# Mutating a nanobody against nitrogen regulatory protein P-II

The target was nitrogen regulatory protein P-II from Nitrospirota: MKMLLVIFRQSLDEDIGELLQELNLKAFTEAPKVLGIGEAGRAADTLQQPGFNSLILSALEDEQARDVIERLTVFRDALSRKQHGAKIPLRVFVLPCEQVI

The starting nanobody was: QVQLQESGGGLVQPGGSLRLSCAASGFTSINGPVSWVRQAPGEGREWVSGISWTGTRTDYADSVKGRFTIARDNVKNTLYLLMDSLKSDDTAVYYCAKSRVPFTDIDLRDIESWGQGTQVTVSS

A model of the two together, with the target as the first chain:
Amino acid sequence: MKMLLVIFRQSLDEDIGELLQELNLKAFTEAPKVLGIGEAGRAADTLQQPGFNSLILSALEDEQARDVIERLTVFRDALSRKQHGAKIPLRVFVLPCEQVI
Amino acid sequence: QVQLQESGGGLVQPGGSLRLSCAASGFTSINGPVSWVRQAPGEGREWVSGISWTGTRTDYADSVKGRFTIARDNVKNTLYLLMDSLKSDDTAVYYCAKSRVPFTDIDLRDIESWGQGTQVTVSS
């Protein structure tokens, strides 16, 4: 079992939301409108403005986690091409986890 | 791979209307964004319209805005293109195309599968 952490700029909320519904991901926790701080001038994304991030947490079986990661990777790559190679403000982390309750 | 089948093409007079349909063949559903793409004789493929999986976002090429309407019925696993006020410029083979990304205005390289196409001919 894996804990999937998806961190992205709030401007991507609709696209990420659509993608999660396509994947039939029904069990997750979202923390919208969170602050993120990077190094000035070195943490710039394609949307170079200060703003809020969104965070999604979901505990998934290994196969489902792999499928979600693949689709998010395709999404990021396609969005980067659409934005002429820009760096997309989307981060995905995977942690081993065990659900005890 | 999903196999897509278009239907509803034909010959119409200018100002006429047609409804195109696209259904998945076999047992698979059309999960994800879908588009209509057309190819006129001697030309490249032109994106026409797209609709998101949930149906809440739609987009249209400028050449068809106000005349064409895209819709989907996820219960019937069917995509539609309602074409009104048809012009000779609309003569083309119309393809149904499924995307791997949630955009309604897709890059053709992001298309996962194509239908076989249906001919629409508008002649006076």

The site was helical, with acidic target residues D15, E18 and E22, a hydrophobic patch of V74, F75, A78 and L79, and basic R71, R81 and K82. The nanobody's CDR2 faced the acidic stretch, while CDR3 lay across the hydrophobic patch and its basic rim. Numbering is sequential along each chain and follows no antibody scheme. Nothing was measured: the structures were computed, and each effect on binding was judged from the predicted interface.

## 1. W to R at position 53

In CDR2, W53 rested against target Q21 and E22. Predicted affinity rose with arginine, making this mutant the current lead. R53 kept the Q21 contact and formed a salt bridge to target E18, which lost its hydrogen bonds to binder S52 and T54. Binder N31 also engaged target E22. A long, positive side chain probably suited this acidic surface better than an indole.

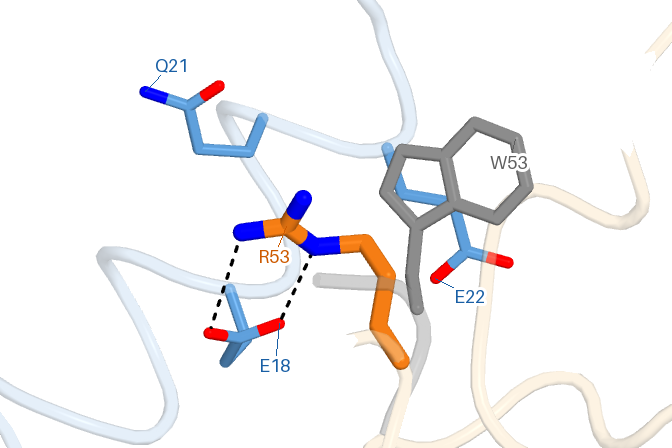
W to R at position 53, with the old side chain gray, the new one orange, and target E18, Q21 and E22 blue. Here and below, any dashes link polar atoms that lie close in one sampled model; the description keeps to bonds found in a majority of the models.

## 2. D to I at position 110

D110 in CDR3 formed a salt bridge with target R81. Isoleucine sent predicted affinity down sharply, and the mutant could not be placed reliably on the target. The likely cause was exchanging a charge pair for a hydrocarbon beside the arginine.

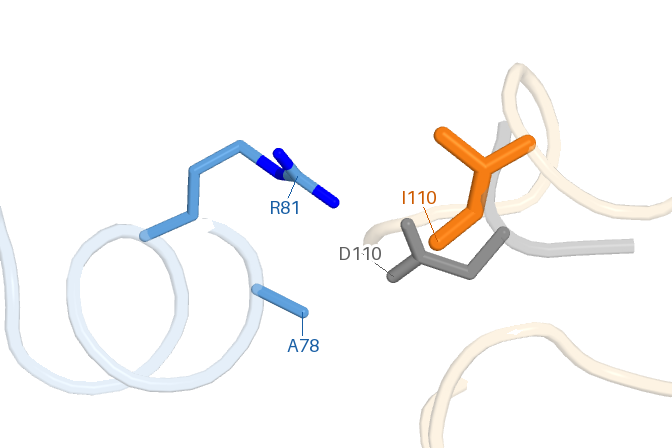
D to I at position 110, overlaid on the lead's pose with target A78 and R81.

## 3. R to Q at position 109

The neighbouring binder residue, R109, sat near the like charge of target R81. With glutamine, predicted affinity was essentially unchanged, and the lead kept arginine. Q109 lay against R81 and hydrogen-bonded to it, so the contacts looked friendlier without any evident benefit. Perhaps the original repulsion cost little.

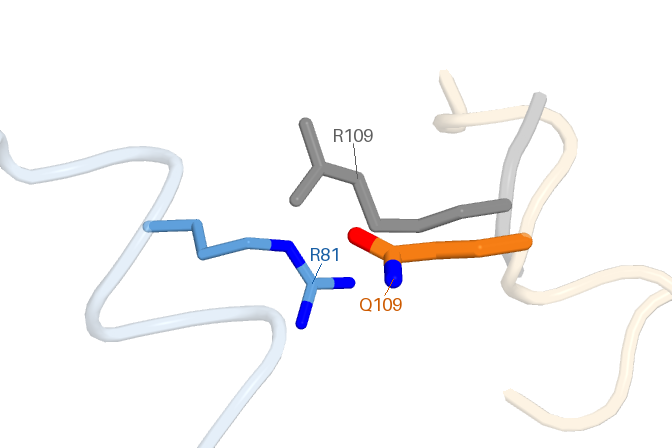
R to Q at position 109, beside target R81.

## 4. P to K at position 102 and F to L at position 103

In CDR3, P102 contacted target D15 and F75, while F103 covered target F75, A78, L79 and K82. The double mutant suffered a large fall in predicted affinity and was dropped. No trustworthy pose emerged. Disrupted hydrophobic packing was plausible, but this mutant alone could not say which mutation was responsible.

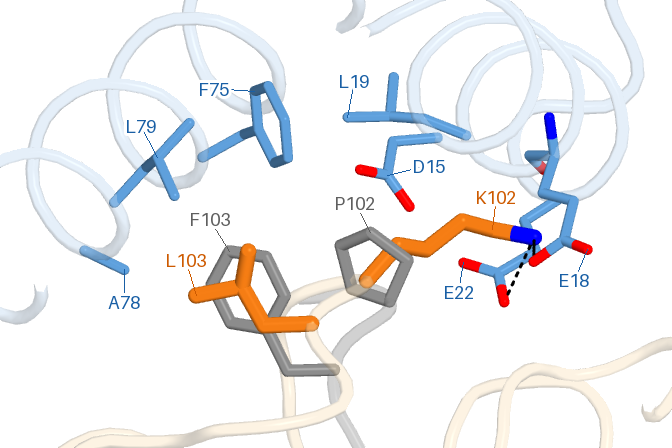
P to K at position 102 and F to L at position 103, with target residues including D15, F75, A78 and L79.

## 5. K to D at position 98

In the current lead, K98 at the base of CDR3 made a salt bridge to target E22. Reversing its charge lowered predicted affinity steeply and left the binding geometry uncertain. Aspartate presumably turned attraction to the acidic helix into repulsion. Lysine stayed.

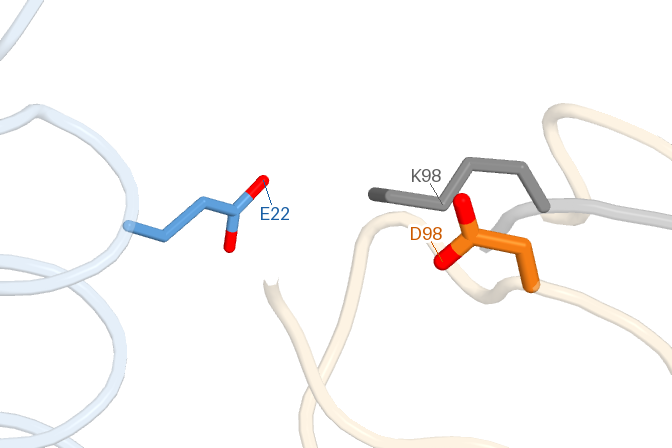
K to D at position 98, with target E22.

## 6. P to K at position 102

This time binder P102, lying against target D15 and F75, was mutated alone. Predicted affinity fell heavily, with no dependable pose, so proline was retained. Lysine was therefore enough to do the damage, even with acidic D15 nearby. Proline may have both shaped the loop and offered F75 a compact nonpolar surface.

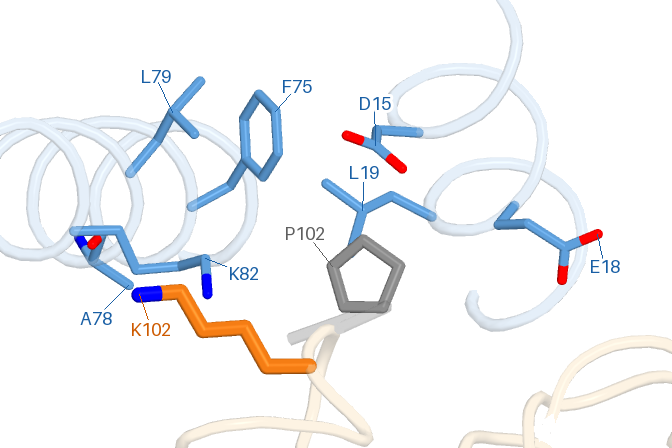
P to K at position 102, overlaid on the lead's pose near target D15, E18, L19 and F75.

## 7. P to Q at position 33 and R to Y at position 53

P33 in CDR1 only grazed target E22, whereas binder R53 paired with target E18 and leaned on Q21. Together the mutations reduced predicted affinity, and neither was kept. Q33 found no stable partner. Y53 retained Q21 but replaced the E18 salt bridge with a backbone hydrogen bond. Binder T54 regained E18, while N31 lost target E22 and F103 lost target K82. The missing salt bridge was a reasonable suspect, though Q33 could have contributed.

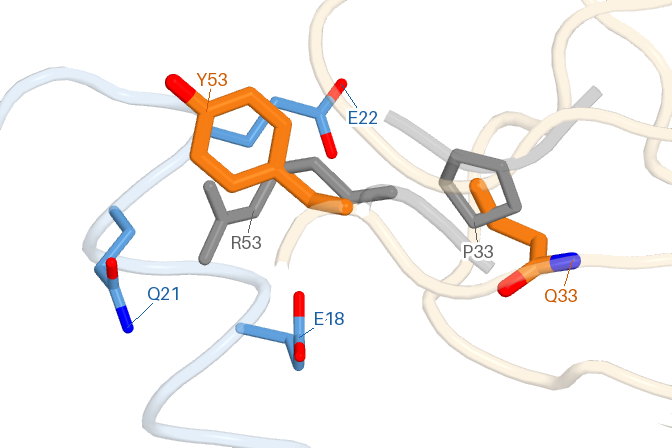
P to Q at position 33 and R to Y at position 53, with target E18, Q21 and E22.

## 8. S to P at position 99 and F to L at position 103

Within CDR3, S99 brushed target E22 and F103 spanned the hydrophobic patch to target K82. Predicted affinity held about level, leaving the lead as it was. P99 remained marginal, and L103 reached only target F75 and A78. Binder V101 gained packing against F75 and R53 against target E18, but N31 and D105 lost their target partners. Gains may have offset losses; leucine was tolerated, at least alongside P99.

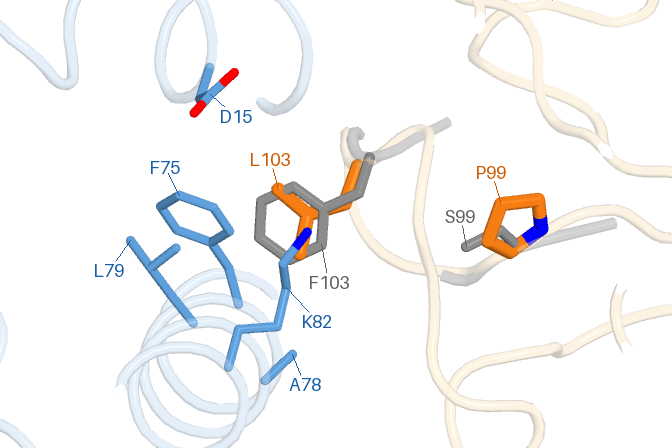
S to P at position 99 and F to L at position 103, with target D15, F75, A78, L79 and K82.

## 9. T to S at position 54 and I to V at position 106

Neither T54 in CDR2 nor I106 in CDR3 touched the target consistently in the current lead. Trimming both raised predicted affinity, and both mutations were carried forward. S54 hydrogen-bonded to target E18, while V106 still made no lasting contact. Binder R53 added a hydrogen bond to target Q21 and packing against E22, and binder R57 met target E14. The contacts suggested a closer CDR2 fit, but an indirect effect of V106 could not be excluded.

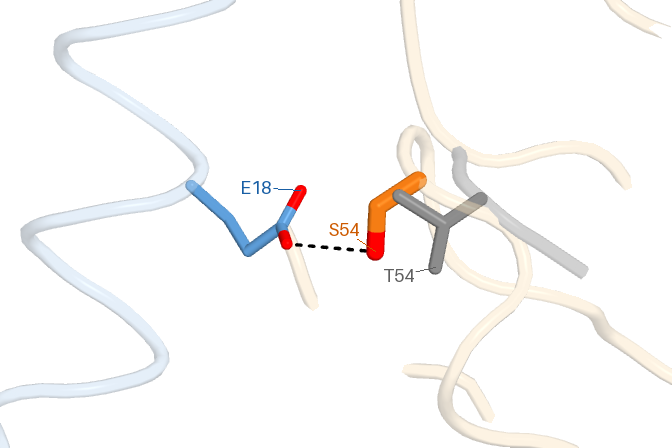
T to S at position 54, beside target E18.

## 10. R to A at position 53 and S to T at position 54

Binder R53 now engaged target E18, Q21 and E22, with its neighbour S54 also bonding to E18. Predicted affinity dropped when both were replaced, so the lead stood. A53 and T54 made only glancing contacts, and binder V101 left target V74. CDR2 had apparently lost much of its polar grip, though each mutation's share was unresolved.

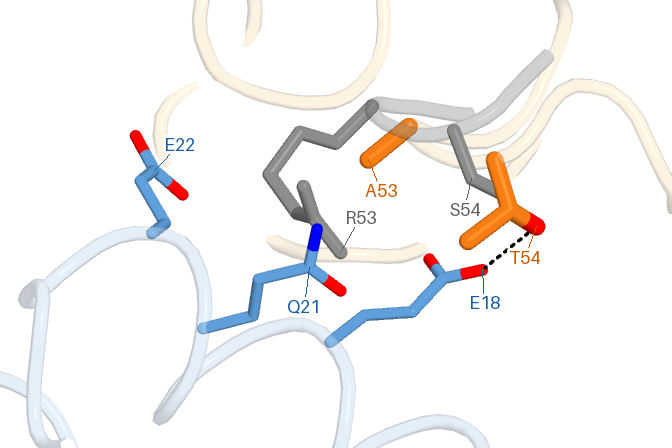
R to A at position 53 and S to T at position 54, with target E18, Q21 and E22.

## 11. S to T at position 52

S52 in CDR2 had no persistent target contact in the current lead. Threonine made no appreciable difference to predicted affinity and was not adopted. T52 just reached target E18, to which binder S54 added a backbone hydrogen bond. There seemed to be room for a methyl group, but little use for it.

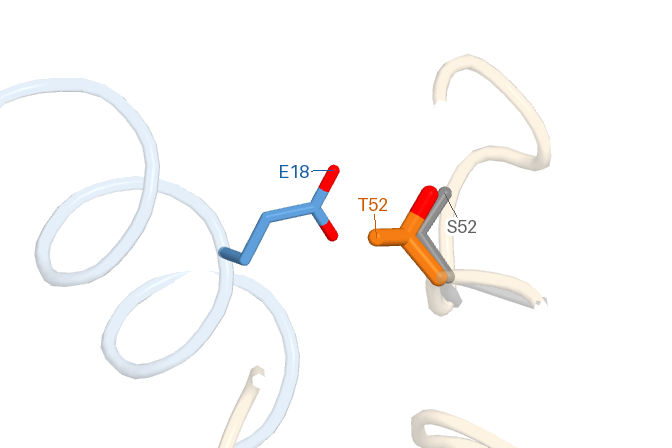
S to T at position 52, near target E18.

## 12. F to W at position 103

Binder F103 lay over target F75, A78, L79 and K82. Tryptophan brought a rise in predicted affinity, and this mutant became the current lead. W103 touched the same residues, so its broader ring probably covered them more fully. Elsewhere, binder K98 was no longer close to the like charge of target R71, and binder V101 lost target V74.

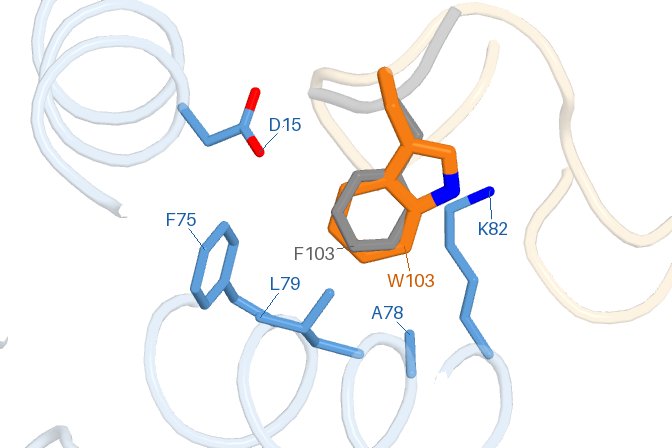
F to W at position 103, with target D15, F75, A78, L79 and K82.

## 13. D to T at position 105

D105 in CDR3 was salt-bridged to target K82. Predicted affinity fell with threonine, so aspartate remained. T105 had no regular partner, and the losses extended to CDR2, where R57 let go of target E14 and D15. The charge pair may have helped seat the whole nanobody.

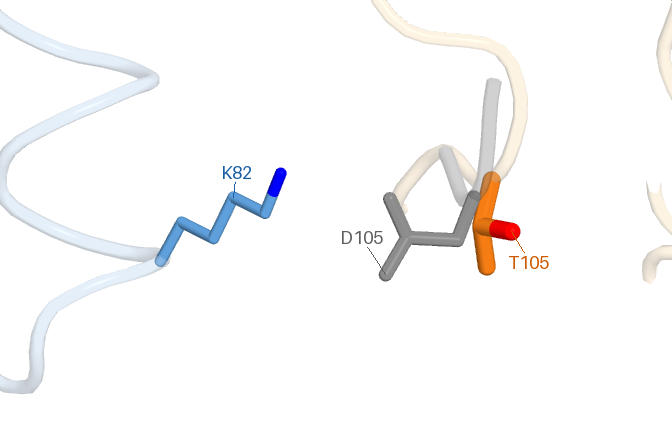
D to T at position 105, beside target K82.

## 14. R to K at position 53

Binder R53 lay along target E18, Q21 and E22, salt-bridging E18 and hydrogen-bonding to Q21. Although lysine preserved the charge, predicted affinity plunged and the mutant was discarded. K53 scarcely reached E18. Charge alone was evidently insufficient; arginine's reach and flat, hydrogen-bonding guanidinium group probably mattered. The contacts did not explain why this fall exceeded that of the earlier mutant containing A53.

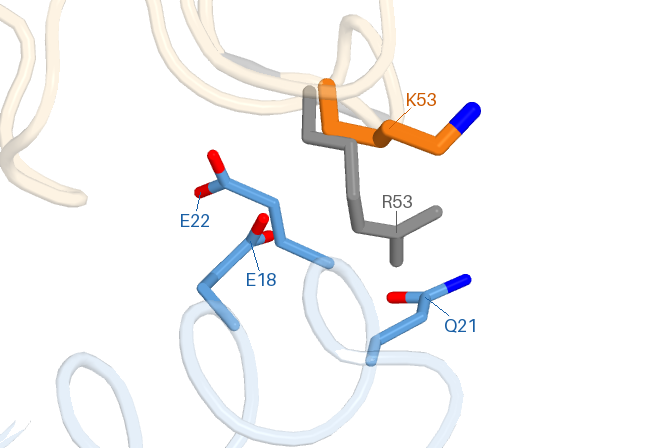
R to K at position 53, with target E18, Q21 and E22.

## 15. P to A at position 33

P33 in CDR1 still made only a faint contact with target E22. Alanine lifted predicted affinity and joined the current lead. A33 had no consistent target contact, binder R53 lost its hydrogen bond to target Q21, and binder K98 was again near target R71. These contacts did not account for the gain, though removing proline may have relaxed the backbone.

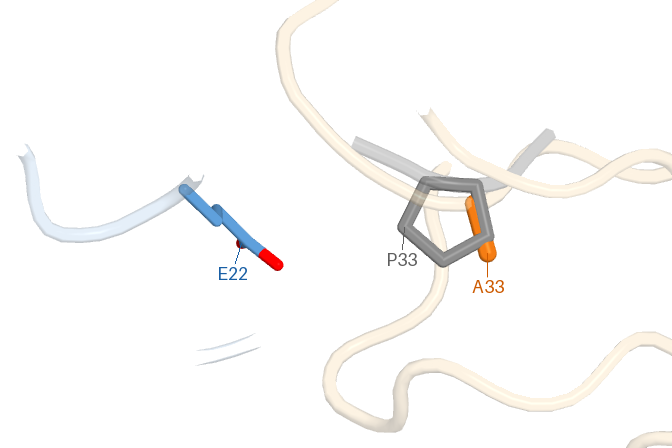
P to A at position 33, near target E22.

## 16. W to L at position 103 and D to T at position 105

Binder W103 covered target F75, A78, L79 and K82, and binder D105 paired with that lysine. The result was a fall in predicted affinity, and neither mutation was kept. L103 held the hydrophobic residues but missed K82, which T105 only skimmed. New packing by binder V101 and R109 did not compensate. A weaker hold on K82 was a likely cause, but T105 had already hurt alone, so leucine's share was unclear.

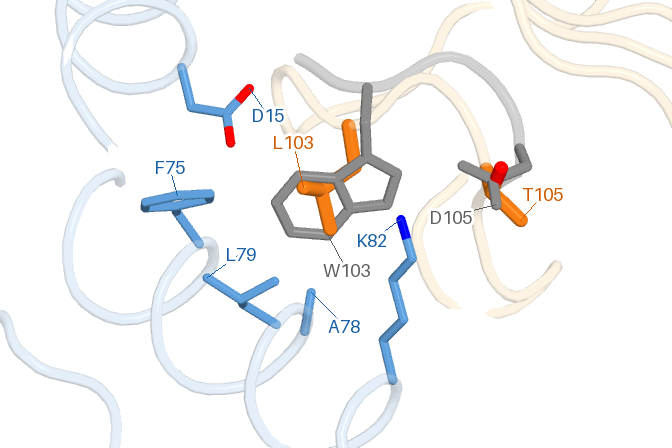
W to L at position 103 and D to T at position 105, with target D15, F75, A78, L79 and K82.

## The final design and what the target wants

The best design was mutant 15, with predicted affinity far above the start. It carried P to A at position 33, W to R at position 53, T to S at position 54, F to W at position 103 and I to V at position 106.

Its sequence was: QVQLQESGGGLVQPGGSLRLSCAASGFTSINGAVSWVRQAPGEGREWVSGISRSGTRTDYADSVKGRFTIARDNVKNTLYLLMDSLKSDDTAVYYCAKSRVPWTDVDLRDIESWGQGTQVTVSS

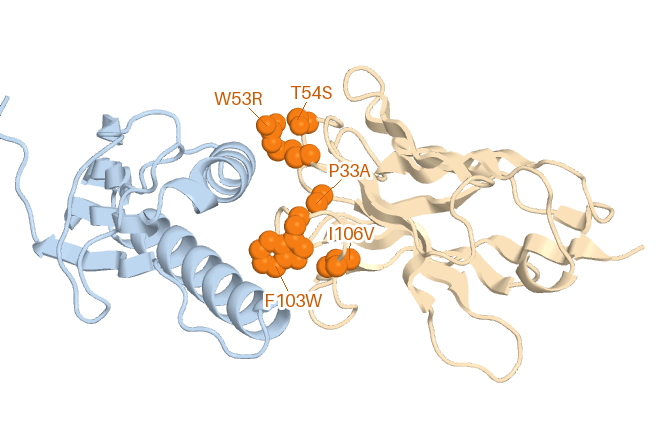
The final complex, with the target pale blue, the binder pale orange and side chains that differ from the start as orange spheres.

The predictions favored a hydrophobic centre flanked by complementary charges. At the centre, the binder did best with proline at 102 and a large aromatic, tryptophan, at 103, both against target F75. Facing the acidic helix, the favored binder residues were arginine specifically at 53 for target E18 and lysine at 98 for target E22, with supporting contacts from binder N31, S54 and R57. At the basic rim, binder aspartates at 105 and 110 matched target K82 and R81. Alanine was preferred to proline at binder position 33, despite making no stable contact.

The predictions argued against lysine at binder positions 53 or 102, an acid at 98, and giving up the negative charge at 105 or 110.